# Fitting an antibody to an acidic patch on an SCP2 domain

Carboxylates are hard to bury. They give up their water reluctantly, so a binder that covers them usually has to offer charges or hydrogen bonds in return. This site, on an SCP2 domain-containing protein from Gammaproteobacteria, mixes several of them with hydrophobic side chains and exposed backbone.

Target: MDLDELNAYLARLHGLATVEKINVPTEQASGSLKIKFNGDIGTRDNGEIEVEFLDVDSLSLAFSLVGPIKIVIANELVSSYLNENYLETNFNFYQLIDDVGVKWWIYAKNFRAKKLPAFYK

Starting antibody Fv: VH: QVQLLESGGGLVQPGGSLRLSCAASGFTSENDYDSWVRQAPGKGLEWVSGIGVEGLRTYYADSVKGRFTISRDNSKNTLYLQMNSLRAEDTAVYYCARDSWDPETKTQENYWGQGTLVTVSS VL: QSVLTQPPSASGTPGQRVTISCSGSSSNFEKSFFSWYQQLPGTAPKLLIYKNNERPSGVPDRFSGSKSGTSASLAISGLQSEDEADYYCSARDRSTGVIVFGGGTKLTVL

Co-folded model of the target and the binder:
């Protein structure tokens, strides 16, 4: 699922996003951040979607994140947050944006997304 | 005034261990890259290890990988280097260094401690 | 693997311009930022240049840096006797995150 497809799906999810897992990096293993995006309680329109950011270098997470959310790659802004002399090769500066502004950002290599199975009716 | 101050150097036998500390004071930035750089007597500079702003990523020179561990305690503003399985070729002055980043001006400032001597000898 | 090569020595006379070269051995340095450090006898190193050509606070503009491909150059204009020191280039191998120092250049002011 590319970013445009993911954002089209996320635009319909109005629920609270939850951090499912943070894997702290080790000398031999990269860090990761897994987020579940939920629909509103009264909505049957969409299932839930899980997004995992891979090879996470740095992040900043606000206390809460409520949909609809857009994820953008904002590499032109990275030096306003991180020392550009120490940036990684082939990494992206991701921003998660609601109607108010940037709520979360993640500096990571890439992401993967999957639709979660339907749960009980 | 900003300051970096190393401690923990000394004489140790081959195969022994030491823990170096680098106390940082006067810094207001939270966007710092910290490193250990060593210099053997009469030799050039050798980068040993580095640690990023959040401490999520650590980096090591091949010569020390598996033996040395860099860490940082942000609550104490102190950088550490745990050195295990020391060898004679680890004998050097060890400097801590900090690159501070100002995201508003997009400029870097660089700071060094005075160094602490590690001697690995029988 | 990745190496930065500097001439072991350089010299100049007061008031003249001297350049010190730094050659990278790997294409991984193509997108790296180069730094230059001065080390006076018995002291810790001091950063002169970062991001190929930027000067930190307090470094006079007679020190300048440049980069071409995987190579970098430090120029010192208006050479002064206090510039007699060892000079090191440094760069980050962006594929590994490892930082490399060159072997150093001893500058003598005649």
């Amino acid at each position: 699922m590319d970013l445009d497809e993911l954002n089209a799906y996320l635009a319909r999810l109005h629920g609270l996003a939850t951090v499912e897992k943070i894997n702290v990096p080790t000398e031999q293993a990269s860090g990761s951040l897994k987020i579940k995006f939920n629909g509103d309680i009264g909505t049957r329109d969409n299932g839930e979607i899980e997004v995992e950011f891979l090879d996470v270098d740095s992040l900043s997470l606000a206390f809460s994140l409520v949909g609809p959310i857009k994820i953008v790659i904002a590499n032109e802004l990275v030096s306003s947050y991180l020392n550009e002399n120490y940036l990684e090769t082939n990494f992206n500066f991701y921003q998660l944006i609601d109607d108010v502004g940037v709520k979360w950002w993640i500096y990571a290599k890439n992401f993967r997304a999957k639709k979660l199975p339907a749960f009980y009716k | 005034q900003v300051q970096l101050l190393e401690s923990g150097g000394g004489l140790v036998q081959p195969g022994g261990s030491l823990r170096l500390s680098c106390a940082a004071s006067g810094f207001t930035s939270e966007n710092d890259y910290d490193s250990w750089v060593r210099q053997a007597p009469g030799k050039g500079l050798e980068w040993v290890s580095g640690i990023g702003v959040e401490g999520l990523r650590t980096y090591y020179a091949d010569s020390v990988k598996g033996r040395f561990t860099i860490s940082r305690d942000n609550s104490k503003n102190t950088l550490y280097l745990q050195m295990n399985s020391l060898r004679a070729e680890d004998t050097a002055v060890y400097y801590c260094a900090r690159d501070s980043w100002d995201p508003e001006t997009k400029t870097q400032e660089n700071y060094w401690g005075q160094g602490t001597l590690v001697t690995v000898s029988s | 693997q990745s190496v930065l090569t500097q001439p072991p020595s350089a010299s100049g006379t007061p008031g003249q311009r001297v350049t010190i070269s730094c050659s990278g051995s790997s294409s991984n340095f193509e997108k790296s930022f180069f730094s230059w450090y001065q080390q006076l006898p018995g002291t810790a190193p001091k950063l002169l240049i970062y991001k190929n050509n930027e000067r930190p606070s307090g470094v006079p503009d007679r020190f300048s840096g440049s980069k071409s491909g995987t190579s970098a150059s430090l120029a010192i204009s208006g050479l002064q006797s206090e510039d007699e020191a060892d000079y090191y280039c440094s760069a980050r191998d962006r594929s590994t995150g490892v930082i490399v120092f060159g072997g150093g250049t001893k500058l003598t002011v005649l």

H: and L: mark the heavy and light chains, each numbered sequentially, and target residues have no prefix. The structures and binding effects here, however plausible, are predictions rather than measurements. Each mutant is compared with the parent, the best design up to that point.

## H:E54→S + H:T107→K

H:E54, in CDR-H2, grazes S58 and L59, while H:T107, in CDR-H3, has no stable contact. The mutant ranks higher and becomes the parent.

H:S54 packs against S58 and hydrogen-bonds to the L59 backbone, and H:K107 stays off the target. Removing a carboxylate near D57 may help, though the two replacements cannot be judged separately.

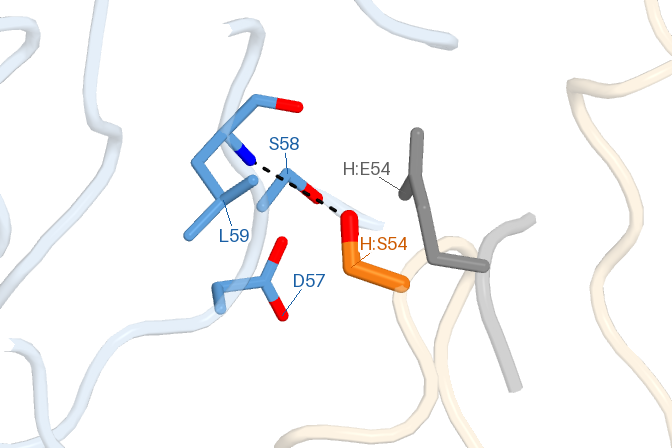
H:E54→S beside D57, S58 and L59, with the old side chain gray, the new one orange and target residues blue. Here and below, any dashes link polar atoms that lie close in one sampled model; a bond that most other predictions lack is treated as absent in the text.

## H:G52→R + L:N53→D + L:R94→K

H:G52 and L:N53 make no lasting contact, and L:R94 only brushes L87, E88 and T89. Predicted binding is improved, and all three carry forward.

H:R52 forms a salt bridge with D57 and a hydrogen bond to S58, while both light-chain positions remain peripheral. Elsewhere, H:N31 engages Y81 and L82, and H:S54 loses its bond to L59. The arginine is a plausible contributor, but it is not tested alone.

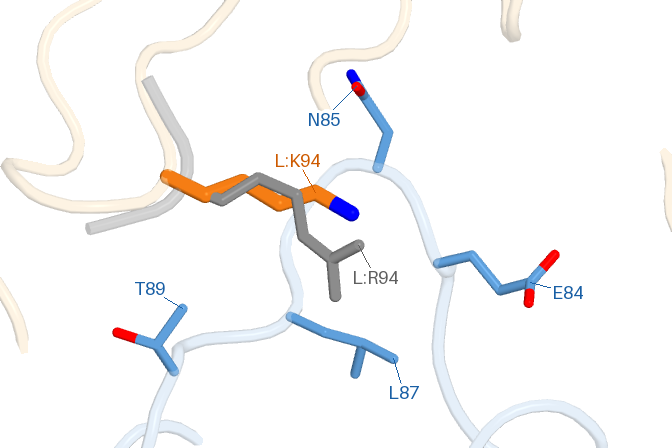
L:R94→K with E84, N85, L87 and T89.

## L:E30→G

L:E30, in CDR-L1, does not engage the target. Predicted binding is unchanged, so the parent stays. Glycine makes no contact either, suggesting that this charge is too remote to matter.

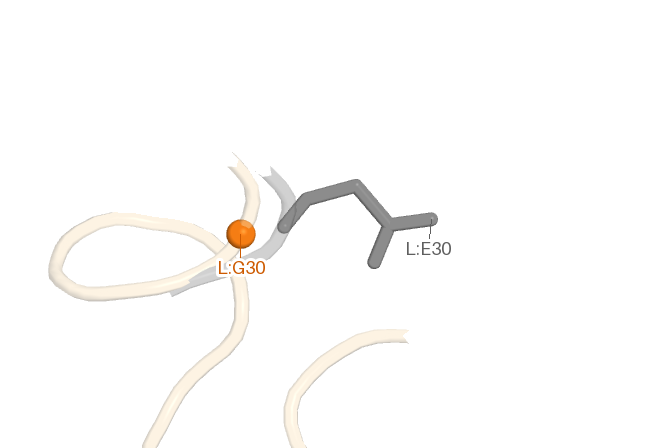
L:E30→G, with no target residue close enough to draw.

## H:G55→R

H:G55 sits in CDR-H2, just grazing P25. The mutant ranks far lower and is dropped.

The arginine forms salt bridges with D55 and D57, but H:R52 loses its packing on D57 and its bond to S58. The loop may need glycine's small size or backbone freedom more than another ion pair.

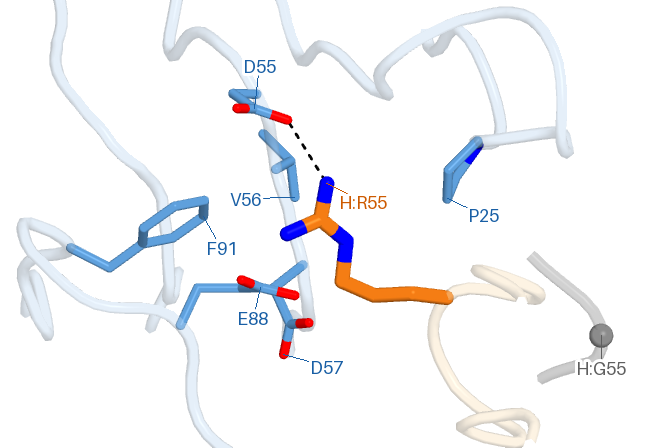
H:G55→R with P25, D55, V56, D57, E88 and F91, the parent overlaid on the mutant's pose.

## L:E30→G + L:G97→Q

Neither L:E30 nor L:G97, in CDR-L3, holds a steady contact. The pair ranks level with the parent and is not kept.

L:Q97 skims L87, E88 and T89, and L:R92 gains a bond to the Y86 backbone, apparently to little effect.

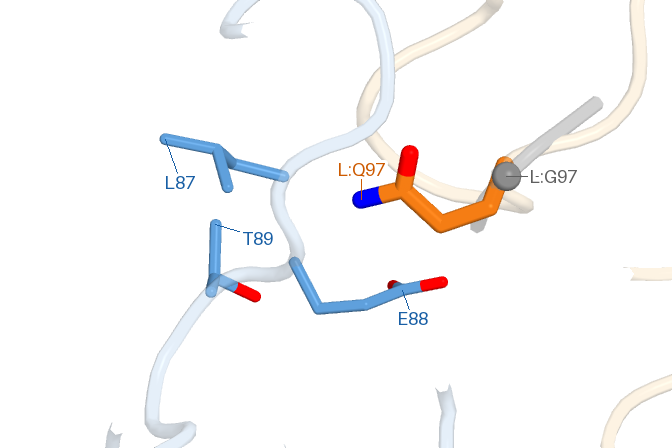
L:G97→Q near L87, E88 and T89.

## H:V53→A

H:V53 lies within CDR-H2 but makes no stable contact with the target. Predicted binding is improved, making this the new parent.

Alanine makes none either. However, H:L56 now packs against V24, and H:N31 bonds to the N83 backbone. The smaller side chain probably helps indirectly, by letting neighboring loops settle against the target.

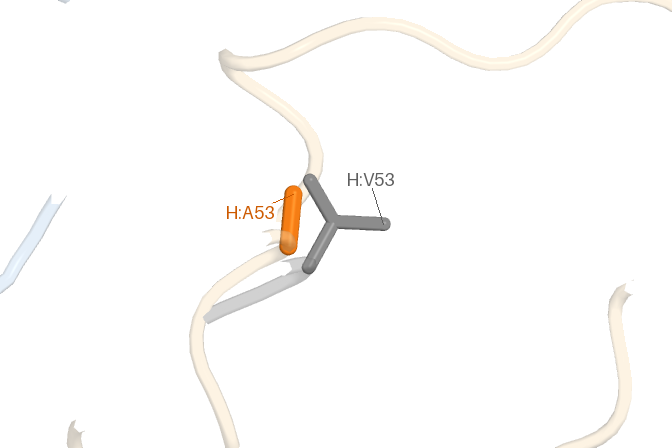
H:V53→A, with no target residue within drawing range.

## H:N31→D + H:T58→Y

H:N31, in CDR-H1, packs against L82 and bonds to the backbones of Y81 and N83. H:T58 lightly touches P25. This mutant ranks lower and is set aside.

H:D31 loses the Y81 bond, perhaps because aspartate lacks asparagine's amide donor. H:Y58 packs and hydrogen-bonds at P25, but H:L56 leaves I22 and V24, and H:R52 releases S58. Either replacement could be responsible.

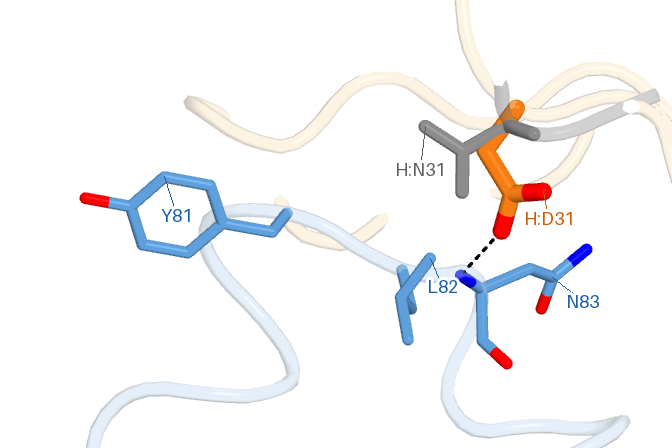
H:N31→D with Y81, L82 and N83.

## H:Y33→R + H:R52→Y + H:W101→L

H:Y33 rests against Y86, H:R52 holds D57 and S58, and H:W101 covers L82 and N83. Predicted binding is sharply reduced, and the parent stands.

No reliable pose emerges. Losing two aromatic surfaces and a salt bridge together is probably too much, though the cost of each is unknown.

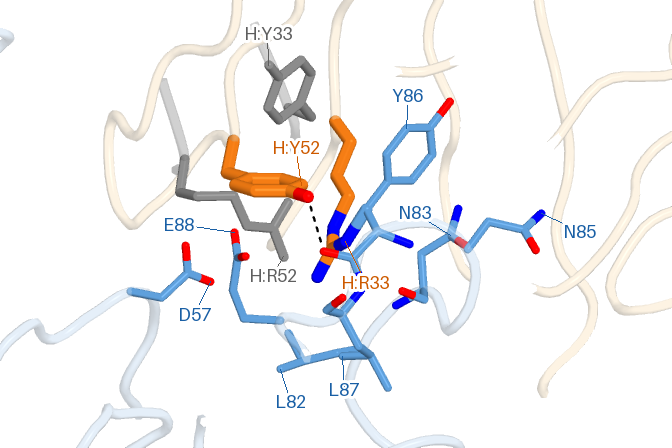
H:R52→Y and H:Y33→R with D57, L82, N83 and N85 through E88.

## L:G97→Q

This time L:G97, which has no steady target contact, is replaced alone. Predicted binding is unchanged, and glycine stays.

The glutamine packs against E88, and L:R92 again gains its Y86 backbone bond. Extra contact at this edge seems to add little.

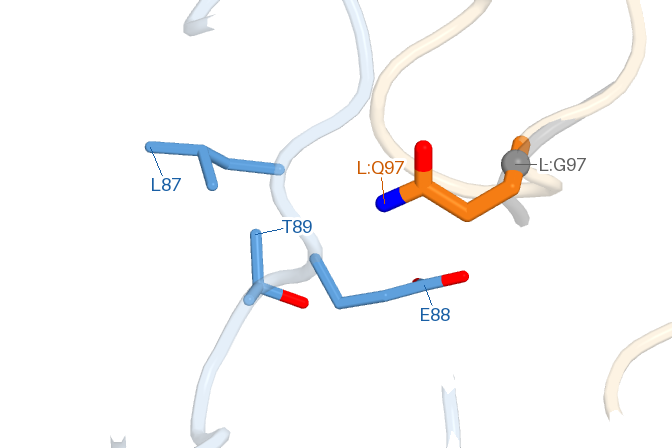
L:G97→Q beside L87, E88 and T89.

## H:D99→F + L:F33→N

H:D99 packs against and hydrogen-bonds to Y86, while L:F33 lies against E84 and N85. The mutant ranks about the same and is not adopted.

H:F99 hardly reaches Y86, and L:N33 retains only N85. Meanwhile H:R52 packs against Y86, and L:R92 and L:K94 bond to the N85 backbone. These gains may offset the losses, which include the salt bridge from H:R57 to D55.

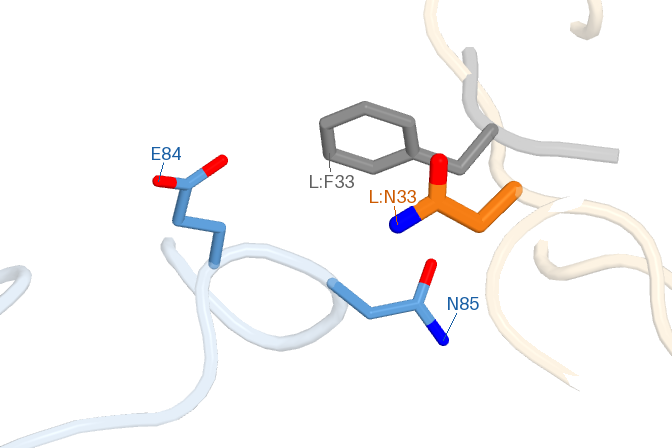
L:F33→N with E84 and N85.

## L:R92→Y

L:R92, in CDR-L3, packs against Y86, bonds to the L87 backbone and forms a salt bridge with E88. Predicted binding is reduced, so arginine stays.

Tyrosine packs against Y86 and E88 but makes neither polar interaction, and H:N31 loses its hold on Y81 through N83. This spot appears to want a positive hydrogen-bond donor, beyond mere bulk.

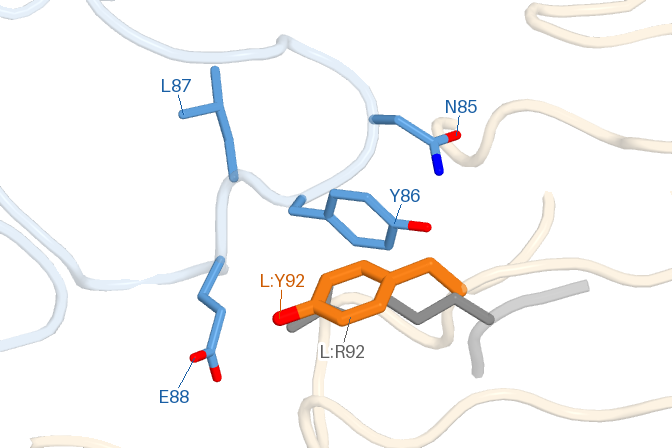
L:R92→Y with N85, Y86, L87 and E88.

## H:R52→E + L:K94→S

H:R52 pairs with D57 and bonds to S58, whereas L:K94 only brushes E84, L87 and T89. The mutant ranks far below the parent and is discarded.

Its placement on the target is uncertain. Repulsion between the new glutamate and D57 is the likeliest explanation, although the serine may contribute.

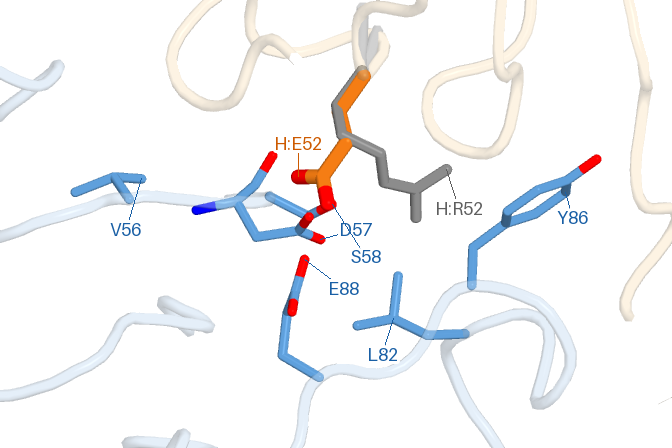
H:R52→E overlaid on the parent's pose, with V56, D57, S58, L82, Y86 and E88.

## H:L56→E + H:T58→S + L:F33→G

H:L56 nestles among I22, V24, G31 and V56. H:T58 grazes P25, and L:F33 covers E84 and N85. Predicted binding is greatly reduced, and none is kept.

The mutant has no dependable pose. A carboxylate would be costly to bury in leucine's hydrophobic niche, and glycine removes the L:F33 packing, so both are suspects.

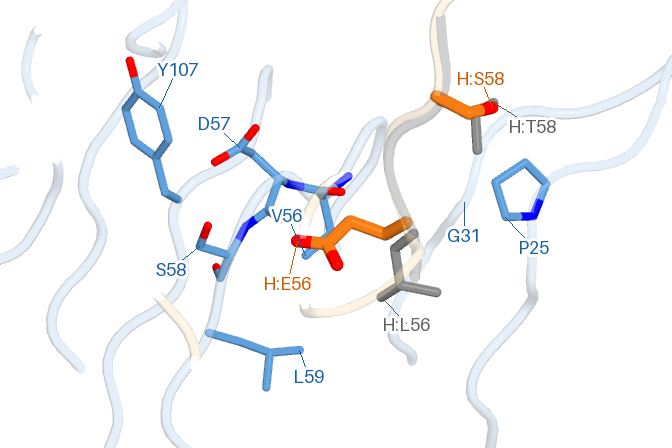
H:L56→E and H:T58→S overlaid on the parent's pose, with P25, G31, V56 through L59 and Y107.

## H:G55→R + H:K106→R

H:G55 lies just against P25, and H:K106 bonds to the S79 backbone. This pair ranks far lower, leaving the parent in place.

H:R106 bonds to S80 instead, and H:R55 merely grazes P25. H:L56 loses I22, and H:R52 again loses S58. That recurring loss suggests that arginine at H:55 disturbs CDR-H2 whether or not it finds a partner.

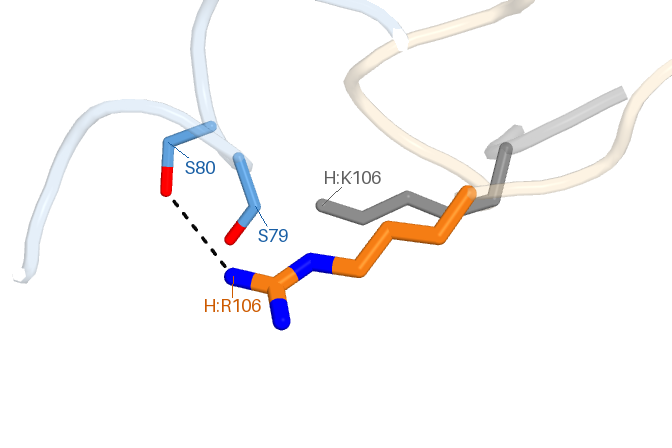
H:K106→R with S79 and S80.

## L:K31→D

L:K31, in CDR-L1, has no stable target contact. Predicted binding is unchanged, and the parent is retained. Aspartate also makes no contact, which probably explains why reversing the charge matters so little.

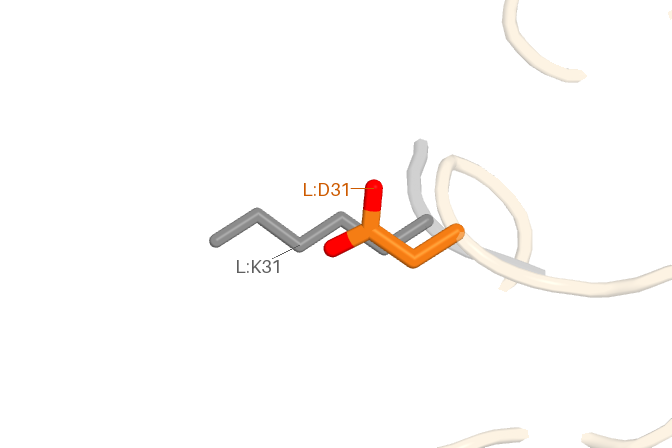
L:K31→D, with no target residue near enough to show.

## What this target wants

The best design carries H:G52→R + H:V53→A + H:E54→S + H:T107→K + L:N53→D + L:R94→K. It ranks far higher than the start, with a confidently predicted interface.

Final design: VH: QVQLLESGGGLVQPGGSLRLSCAASGFTSENDYDSWVRQAPGKGLEWVSGIRASGLRTYYADSVKGRFTISRDNSKNTLYLQMNSLRAEDTAVYYCARDSWDPETKKQENYWGQGTLVTVSS VL: QSVLTQPPSASGTPGQRVTISCSGSSSNFEKSFFSWYQQLPGTAPKLLIYKNDERPSGVPDRFSGSKSGTSASLAISGLQSEDEADYYCSARDKSTGVIVFGGGTKLTVL

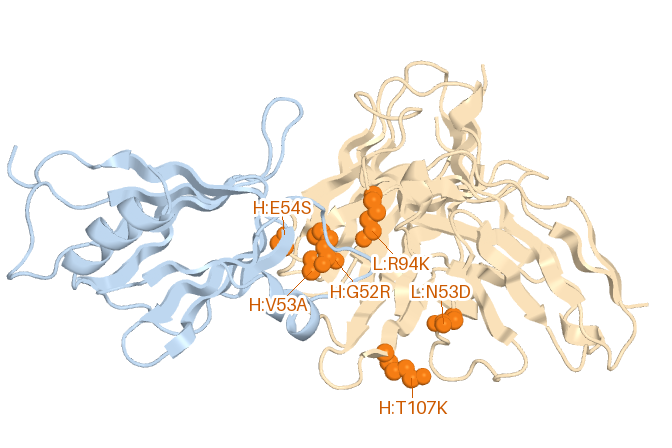
The final complex, with the target pale blue, the binder pale orange and side chains that differ from the start as orange spheres.

The predictions favor positive charges with well-placed partners: H:R52 at D57, H:R57 at D55 and E88, L:R92 at E88, and L:K51 at E84. They also favor keeping hydrophobic H:L56 against I22, V24 and V56, aromatic H:Y33 on Y86, and H:W101 over L82 and N83, with the H:N31 amide bonding to nearby backbone. Of these, only L:R92 is probed by a single replacement.

Between its contacting residues, CDR-H2 fares best with small ones: H:A53, H:S54 and H:G55. The predictions argue against arginine at H:55, tyrosine at L:92 and, less directly, acids at H:31, H:52 or H:56. The changes tried at L:30, L:31 and L:97 make little difference, so charge and added contact appear to count only where they fit the existing interface.